Antibody Fv design against a Streptomyces HxlR family regulator

The target is an HxlR family transcriptional regulator from Streptomyces, possibly a single domain of it: MTRRRQDSDVCGVTAAIAVVDGKWKTALLWLLESGPHRPAELRRRLPGLSEKVLTEALREMAADGLVHREVYDVLPPKTVYSLTAFGRELAEALAPLSDWGHRRLERLAEAARPAS

The starting Fv, numbered sequentially along each chain, is: VH: EVQLQESGPSLVKPSQTLSLTCSVTGDSYSRRFWSWIRKFPGNKLEYMGYIIYFGITEYHPSLKSRISITRDTSKNQHYLQLSSVTTEDTATYYCANNRIGYWGEGTLVTVSA VL: DIVLTQSPATLSVTPGDSVSLSCRASQSISDYLHWYQQKSHESPRLLIKYTNERMSGIPSRFSGSGSGTDFTLSINSVETEDFGMYFCQQAFQLLYTFGGGTKLEIK

This is the structural model for those sequences.
């Protein structure tokens, strides 16, 4: 299914960044890239992430078509989040940007280093 | 392209700690997952664990008491330490970045007296 | 743990033959199944991710299909460079597990 652009003048990079805006969405995207997770697993792996903030972030990511929520009919019921194919495409597209970001952090660290 | 290279001793005595280094080079690489995988004699692959960019680790339950995966992002390196080794730890050890599908060349580690 | 069972263990073919390699999971893993090739004296190479997404640079004679518990790697018109080991790997549940492999060898 093709996601339609909302505005013909919108820069694609701007549109992509909008869906990972916020403190936790890139971290959630990276964790879910490794496979499906229960909400408790996501919280355990991201200290400081409250249940309320996690629930809202996942809801927004689902609305943006990035994640899928599945409820397994077992006892007790098991809710699992996973990336959609579209979410996996985004994660892949962000990898070079992440690499660039790490190089920027290295440049900042080098510039702050005292001369020996 | 991204290249990964394992380094460390090829022979380790039982009860010692196995220590390996993975060095990552290349202009385009992902630092999202750093994994260690080993291949036993007989072609059995075991995913040992990983570390992600937040420093979060996850280890195979059978190794959890003996394994440590750490990293130094300033050197583009990550490290495996496996303590209290036995001859059953003899394997070829690979580092990998599973997201982009790159594996190192692997290094055979033999545990014997 | 999710157990992946690959069959056959060995597949002997002549270059030009078309083959199918099977991977069966002990529980549903949706489409979270990857295929690797490992030639003699080389490290594994990712061929196909998420059941059917061929990696860049992988020849079109390789294709993947399946879902849930039953997955297939197909090689149309095997070439001499294709001989080696093939592994499936599930990416549904951490930690990942691998199948036991299928050896593709010349008849």
């Amino acid at each position: 299914m093709t996601r339609r652009r909302q505005d013909s003048d919108v820069c694609g990079v701007t549109a992509a960044i909008a869906v990972v805006d916020g403190k936790w969405k890139t971290a959630l995207l990276w964790l879910l890239e490794s496979g499906p997770h229960r909400p408790a697993e996501l919280r355990r792996r991201l200290p400081g992430l409250s249940e309320k903030v996690l629930t809202e972030a996942l809801r927004e990511m689902a609305a943006d078509g990035l994640v899928h929520r599945e409820v397994y009919d077992v006892l007790p019921p098991k809710t699992v989040y996973s990336l959609t194919a579209f979410g996996r495409e985004l994660a892949e597209a962000l990898a070079p940007l992440s690499d660039w970001g790490h190089r920027r952090l290295e440049r900042l660290a080098e510039a702050a280093r005292p001369a020996s | 392209e991204v290249q990964l290279q394992e380094s460390g001793p090829s022979l380790v005595k039982p009860s010692q700690t196995l220590s390996l280094t993975c060095s990552v080079t290349g202009d385009s690489y992902s630092r999202r997952f750093w994994s260690w995988i080993r291949k036993f004699p007989g072609n059995k692959l075991e995913y040992m664990g990983y570390i992600i960019y937040f420093g979060i680790t996850e280890y195979h339950p059978s190794l959890k008491s003996r394994i440590s995966i750490t990293r130094d992002t300033s050197k583009n390196q990550h490290y495996l330490q496996l303590s209290s080794v036995t001859t059953e730890d003899t394997a070829t050890y690979y580092c990998a970045n599973n997201r982009i599908g790159y594996w190192g060349e692997g290094t055979l580690v033999t545990v014997s007296a | 743990d999710i157990v992946l069972t690959q069959s056959p263990a060995t597949l002997s073919v002549t270059p030009g033959d078309s083959v199918s390699l099977s991977c069966r999971a002990s529980q549903s893993i949706s489409d979270y199944l990857h295929w690797y090739q490992q030639k003699s004296h080389e490290s594994p190479r990712l061929l196909i991710k998420y059941t059917n997404e061929r990696m860049s640079g992988i020849p079109s004679r390789f294709s993947g299909s399946g879902s849930g518990t039953d997955f297939t790697l197909s090689i149309n018109s095997v070439e001499t460079e294709d001989f080696g080991m093939y592994f499936c790997q599930q990416a549904f549940q951490l930690l990942y597990t691998f199948g036991g492999g299928t050896k593709l060898e010349i008849k």

All structures and outcomes here are computed predictions, and no affinity has been measured.

The first step combines VH S28K, VL Y50I and VL Y96F, and modeling suggests much looser binding. Originally, VH S28 grazes target D99, VL Y50 packs on target R88, and VL Y96 hydrogen-bonds to the backbone of target S34. Phenylalanine lacks the hydroxyl for that bond, but without a reliable pose the cause stays open. The starting Fv remains the working design.

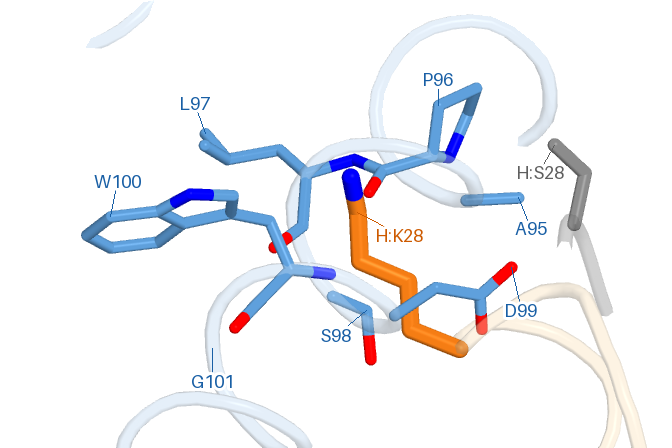
VH S28K is laid onto the earlier pose near target A95 to G101, with the old side chain gray, the new one orange and target residues blue. In every panel, a dashed line is a polar contact in that particular model; a bond that most other predictions lack is treated as absent in the text.

With VH I52F and VL A91E, predicted binding is reduced. VH I52 lightly touches target L31, and VL A91 sits at the edge of target S34, G35 and P36. Added bulk or charge may fit poorly there, though the variant's placement is uncertain. Neither mutation is kept.

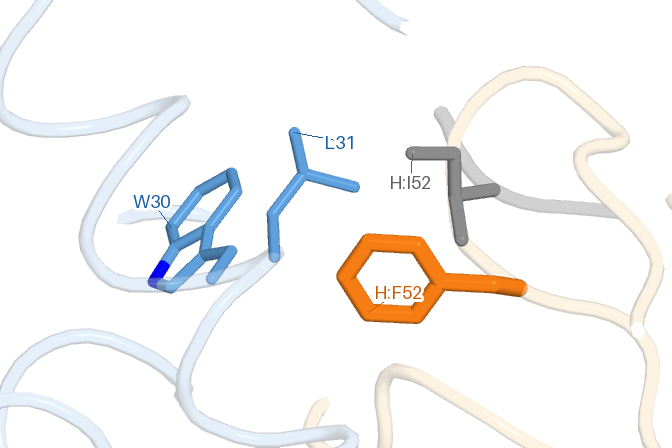
VH I52F is shown with target W30 and L31.

The VH R31S, VL D31E variant is expected to gain affinity. VH position 31 trades a light touch on target H102 for one on W30. VL E31 lacks the aspartate's salt bridge to target R88, and VH I56 leaves target R45. These contacts do not explain the gain, but this becomes the working design.

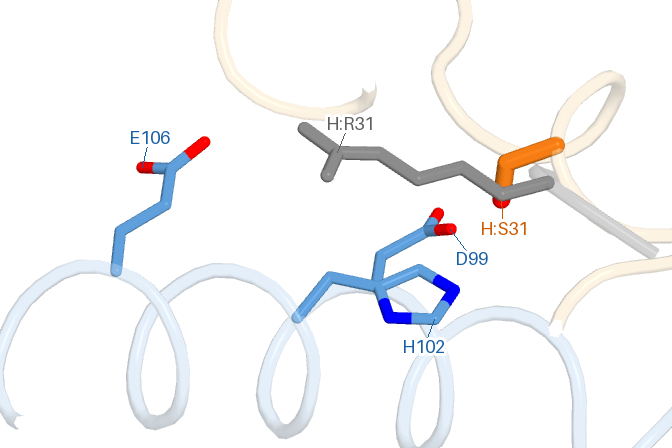
VH R31S is shown with target D99, H102 and E106.

The modeled complex suggests that VL A91S with VL F92Y tightens binding. VL S91 skims target S34 to P36 as alanine did. VL Y92 keeps the packing on target P36 and adds a hydrogen bond to Y72, a possible contribution. VH S28, I52 and F54 also gain packing on target H102, R45 and P47, respectively. Both mutations carry forward.

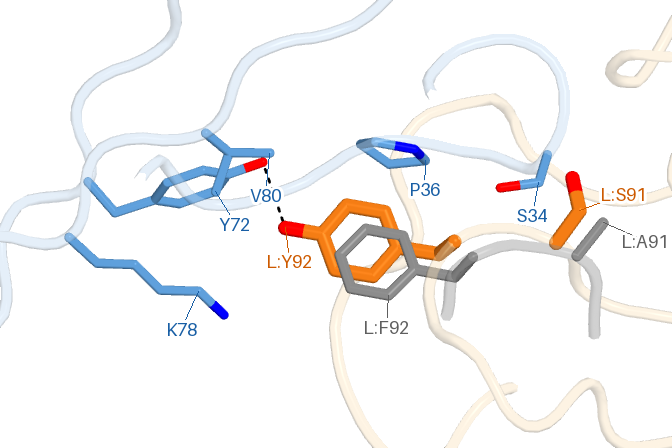
VL F92Y and A91S are shown with target S34, P36, Y72, K78 and V80.

After VL Y32V and VL E53W, computed binding is weaker. VL Y32 packed on target P36 and hydrogen-bonded to S82, whereas valine lies against R88 in a shifted pose. VL W53 packs on target E89 and E92 but gives up the R88 salt bridge. The new packing apparently cannot replace the lost contacts, and both mutations are dropped.

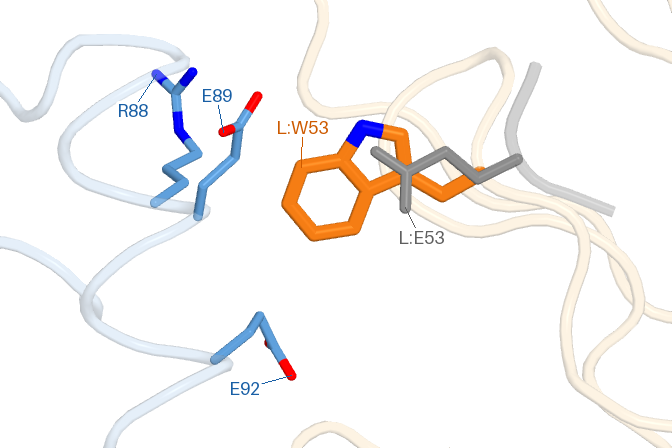
VL E53W is shown with target R88, E89 and E92, the old binder laid onto the new pose.

Combining VH D27F, VL Y92R and VL Y96M is expected to cost affinity. VH F27 removes a like-charge approach to target D99, and VL R92 preserves the contacts with target P36 and Y72. VL M96, however, loses both the backbone bond and the packing at target S34, which may outweigh the charge relief. The pose shifts, and the working design stands.

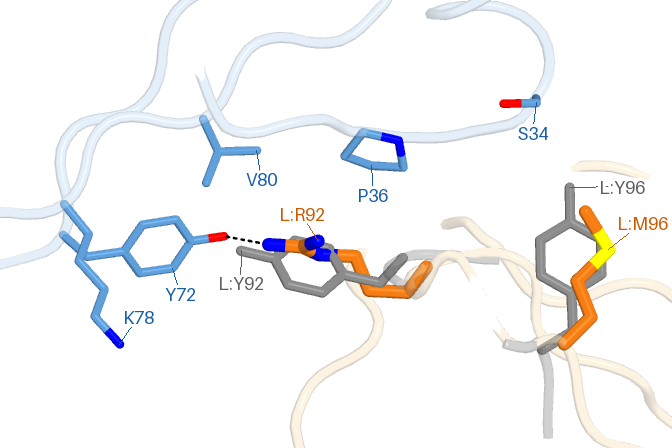
VL Y92R and Y96M are shown with target S34, P36, Y72, K78 and V80.

Modeling suggests that VH G26N, F33V and Y53V together loosen binding. VH N26 loses a faint contact with target D99, and VH V33 misses target S34, where phenylalanine packed. VH V53 gains packing on target W30 while VH R32 loses it. No single cause stands out, and the set is discarded.

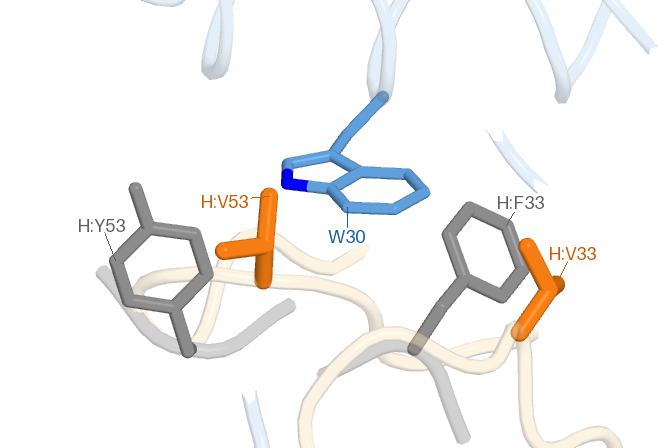
VH F33V and Y53V are shown with target W30, the old binder laid onto the new pose.

Predicted binding after VH F33Y, VH I56T and VL L94S is sharply reduced. The original residues pack on target S34, pack on P47, and brush S34 and R45, respectively. Each replacement adds a hydroxyl, which can be costly to bury, but there is no dependable pose to check this against. None is retained.

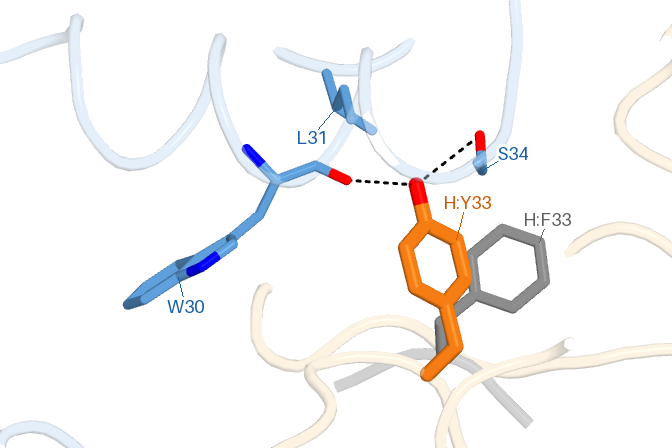
VH F33Y is shown with target W30, L31 and S34.

The VH Y50K, I52S variant is expected to lose a great deal of affinity. VH Y50 hydrogen-bonded to target R45, and VH I52 packed on target W30 and R45. Lysine may repel that arginine, and serine offers little nonpolar surface, although the model settles on no clear pose. The working design is unchanged.

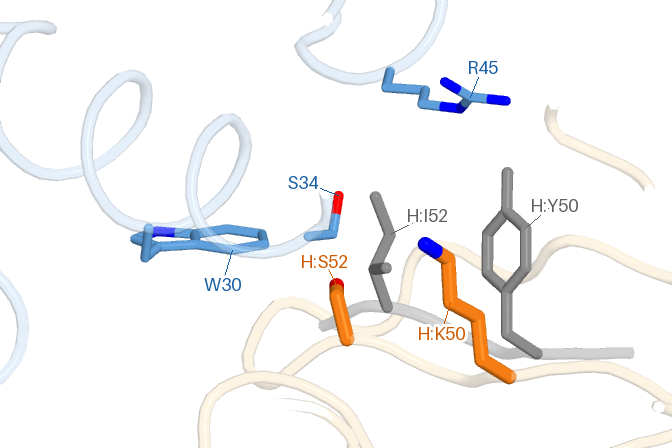
VH I52S and Y50K are laid onto the earlier pose with target W30, S34 and R45.

The model suggests that VH S30T, R32G and F33V tighten binding. The pose shifts, and VH T30 hydrogen-bonds to target S98 and D99, where serine had no steady contact. VH G32 gives up target W30 and grazes E33, while VH V33 packs on target S34. VH Y50 now engages target S34, VH I52 packs on target L31, and VH D27 no longer crowds target D99. Smaller side chains may permit this seating, and since F33V also appeared in a weaker variant, its context seems to matter. All three carry forward.

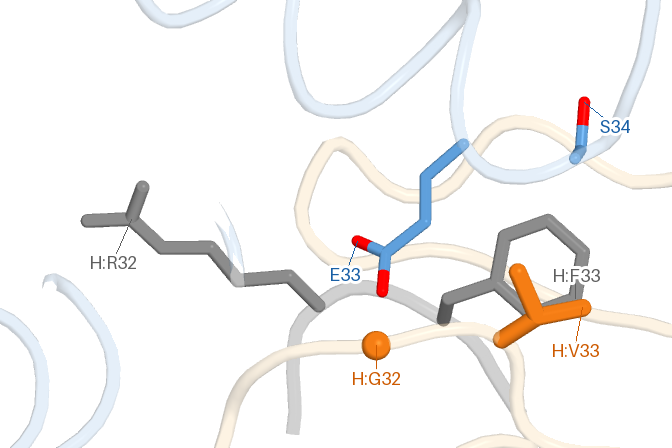
VH F33V and R32G are shown with target E33 and S34, the old binder laid onto the new pose.

With VH F54M and VL Y92F, predicted binding is about the same. VH M54 keeps target A27 and exchanges W30 for L46. VL F92 packs on target Y72 in place of the hydrogen bond and the P36 contact. That bond thus looks replaceable in this setting, but the working design stays.

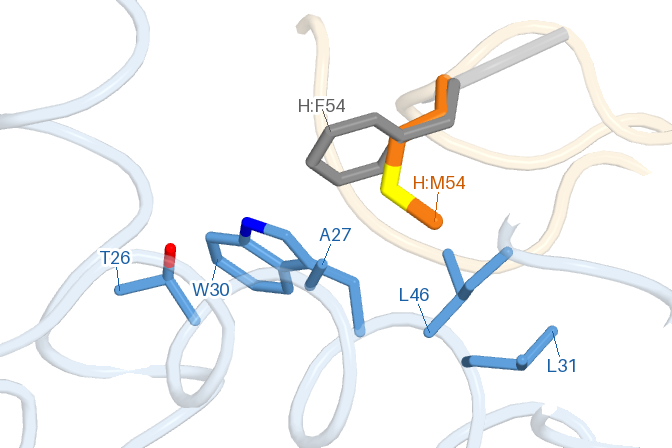
VH F54M is shown with target T26, A27, W30, L31 and L46.

The VL E53R, Y96I variant is expected to bind far more weakly. VL R53 gains a salt bridge to target E92 but puts a positive charge beside R88, formerly its partner. VL I96 loses the bond to the target S34 backbone and makes no steady contact. Either change could hurt, and both are dropped.

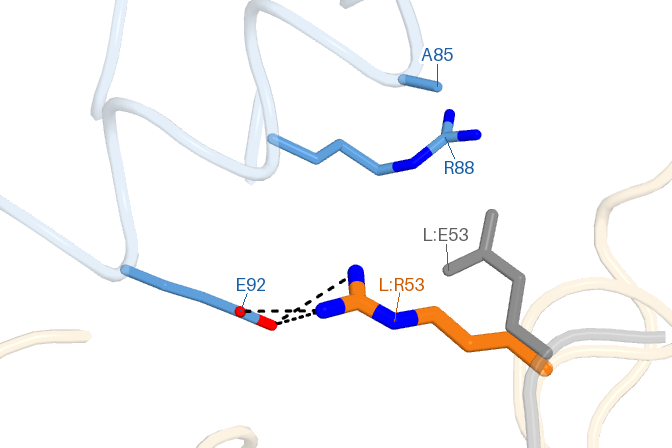
VL E53R is shown with target A85, R88 and E92.

Modeling suggests tighter binding with VL S30N and VL L95H. Neither original residue contacts the target steadily, nor does VL H95, but the longer VL N30 hydrogen-bonds to target Y72. VH I52 gains packing on target W30 and S34, and VH Y53 bonds to target S98, while VH Y50 loses its bonds to target S34 and R45. The asparagine is a plausible but unisolated contributor, and the pair joins the working design.

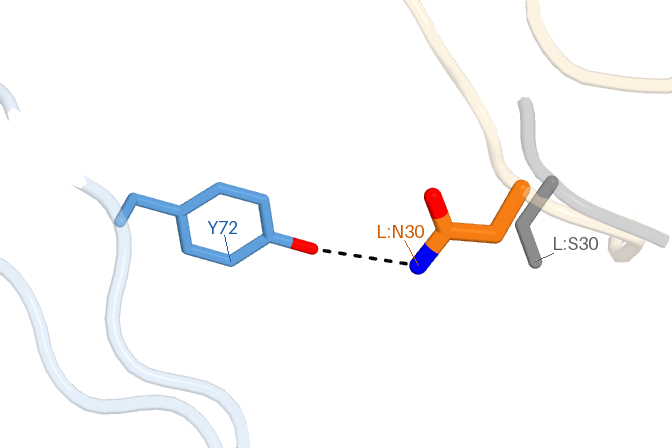
VL S30N is shown with target Y72.

After VH F54A and VL E53D, computed binding is essentially unchanged. Alanine loses the packing on target A27 and W30, and the shorter acid loses the salt bridge to target R88. VH Y53 moves onto target A27, perhaps compensating, though it sheds its bonds to target S98 and H102. The lost contacts appear dispensable here, but the variant is not adopted.

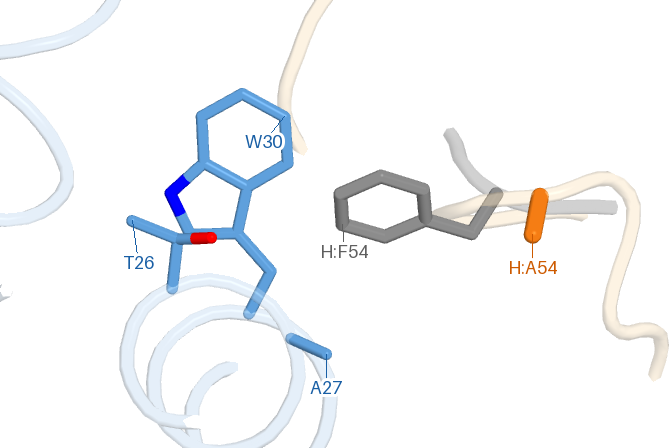
VH F54A is shown with target T26, A27 and W30.

The VH Y53S, VL Y32H, VL T51A variant is expected to gain affinity. VH S53 still packs on target W30 but gives up the tyrosine's contacts with S98 and H102. VL H32 keeps a ring on target P36, and VL position 51 has no steady contact before or after. VH T30 bonds to target S98, and VL N30 adds a bond to target E70, so neighboring residues may account for the gain. This becomes the working design.

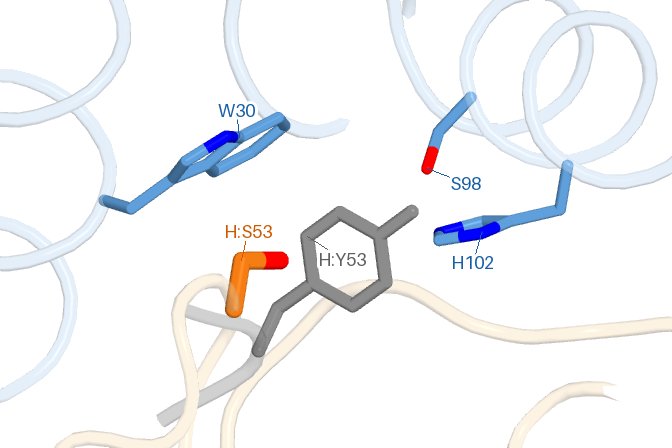
VH Y53S is shown with target W30, S98 and H102.

The modeled complex suggests that VH F54W with VL Y50L loosens binding. The larger VH ring keeps target A27 but loses W30, while VL L50 still packs on target R88. The bonds from VH T57 to target R45 and from VL N30 to target E70 disappear. Because alanine at VH 54 was tolerated, these wider changes may matter more than the W30 contact. Neither mutation is kept.

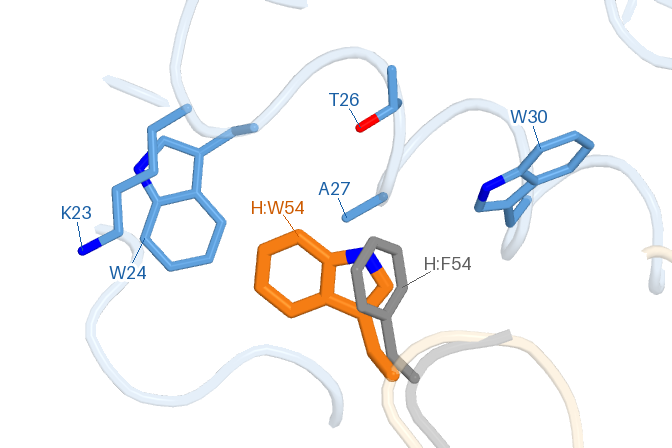
VH F54W is shown with target K23, W24, T26, A27 and W30.

With VH S28W and VL Y96W, predicted binding is reduced. VH W28 packs on target D99, H102 and R103, where serine only brushed D99. VL W96 still packs on target S34 but loses the backbone bond. VH T30 also loses target S98, and VL L94 leaves target G35 and H37. Added bulk seems not to offset these losses, and the working design stands.

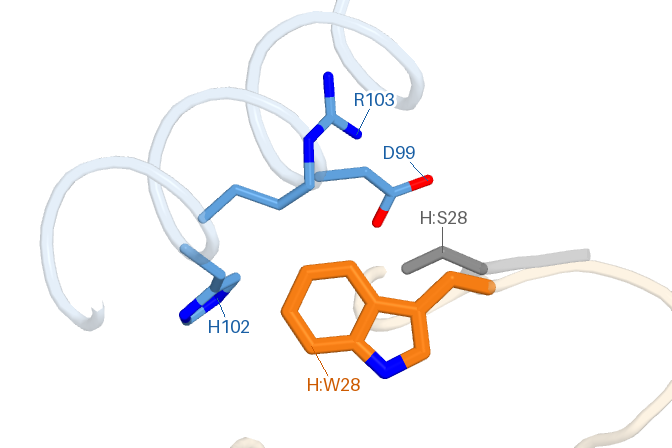
VH S28W is shown with target D99, H102 and R103.

The best design carries VH S30T, R31S, R32G, F33V and Y53S, with VL S30N, D31E, Y32H, T51A, A91S, F92Y and L95H. It has a confidently modeled interface and is predicted to bind far better than the starting Fv: VH: EVQLQESGPSLVKPSQTLSLTCSVTGDSYTSGVWSWIRKFPGNKLEYMGYIISFGITEYHPSLKSRISITRDTSKNQHYLQLSSVTTEDTATYYCANNRIGYWGEGTLVTVSA VL: DIVLTQSPATLSVTPGDSVSLSCRASQSINEHLHWYQQKSHESPRLLIKYANERMSGIPSRFSGSGSGTDFTLSINSVETEDFGMYFCQQSYQLHYTFGGGTKLEIK

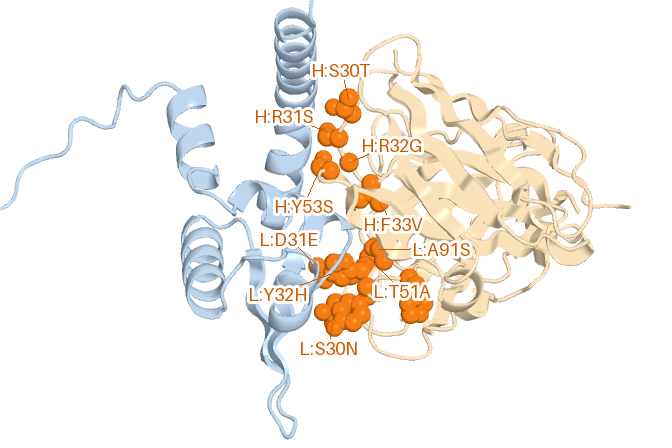
The final complex shows the target in pale blue, the binder in pale orange and the side chains that differ from the start as orange spheres.

The predictions favor a binder centered on target W30 to P36. VL Y96 supplies a hydroxyl for the S34 backbone, and every variant replacing it fares worse, though always alongside other mutations. VH V33 and Y50 also pack on S34, VH I52 provides a branched nonpolar side chain for W30 and L31, and rings at VL 32 and 92 cover P36. VH F54 lies on A27 and W30, where smaller residues appear tolerated.

Around that center, the models favor compact hydrogen-bonding residues, with VH T30 at target S98 and D99 and VL N30 at target E70 and Y72. Charges are complementary: VH R99 meets target E33, VH E58 meets target R45, and VL E53 meets target R88, on which VL Y50 also packs. The VH pairings are untested by mutation, and the R88 salt bridge looks optional. The predictions discourage positive charge facing R45 or R88, replacing VH I52 or VL Y50, and adding tryptophan simply to gain packing, though each of these lessons comes from combined mutations.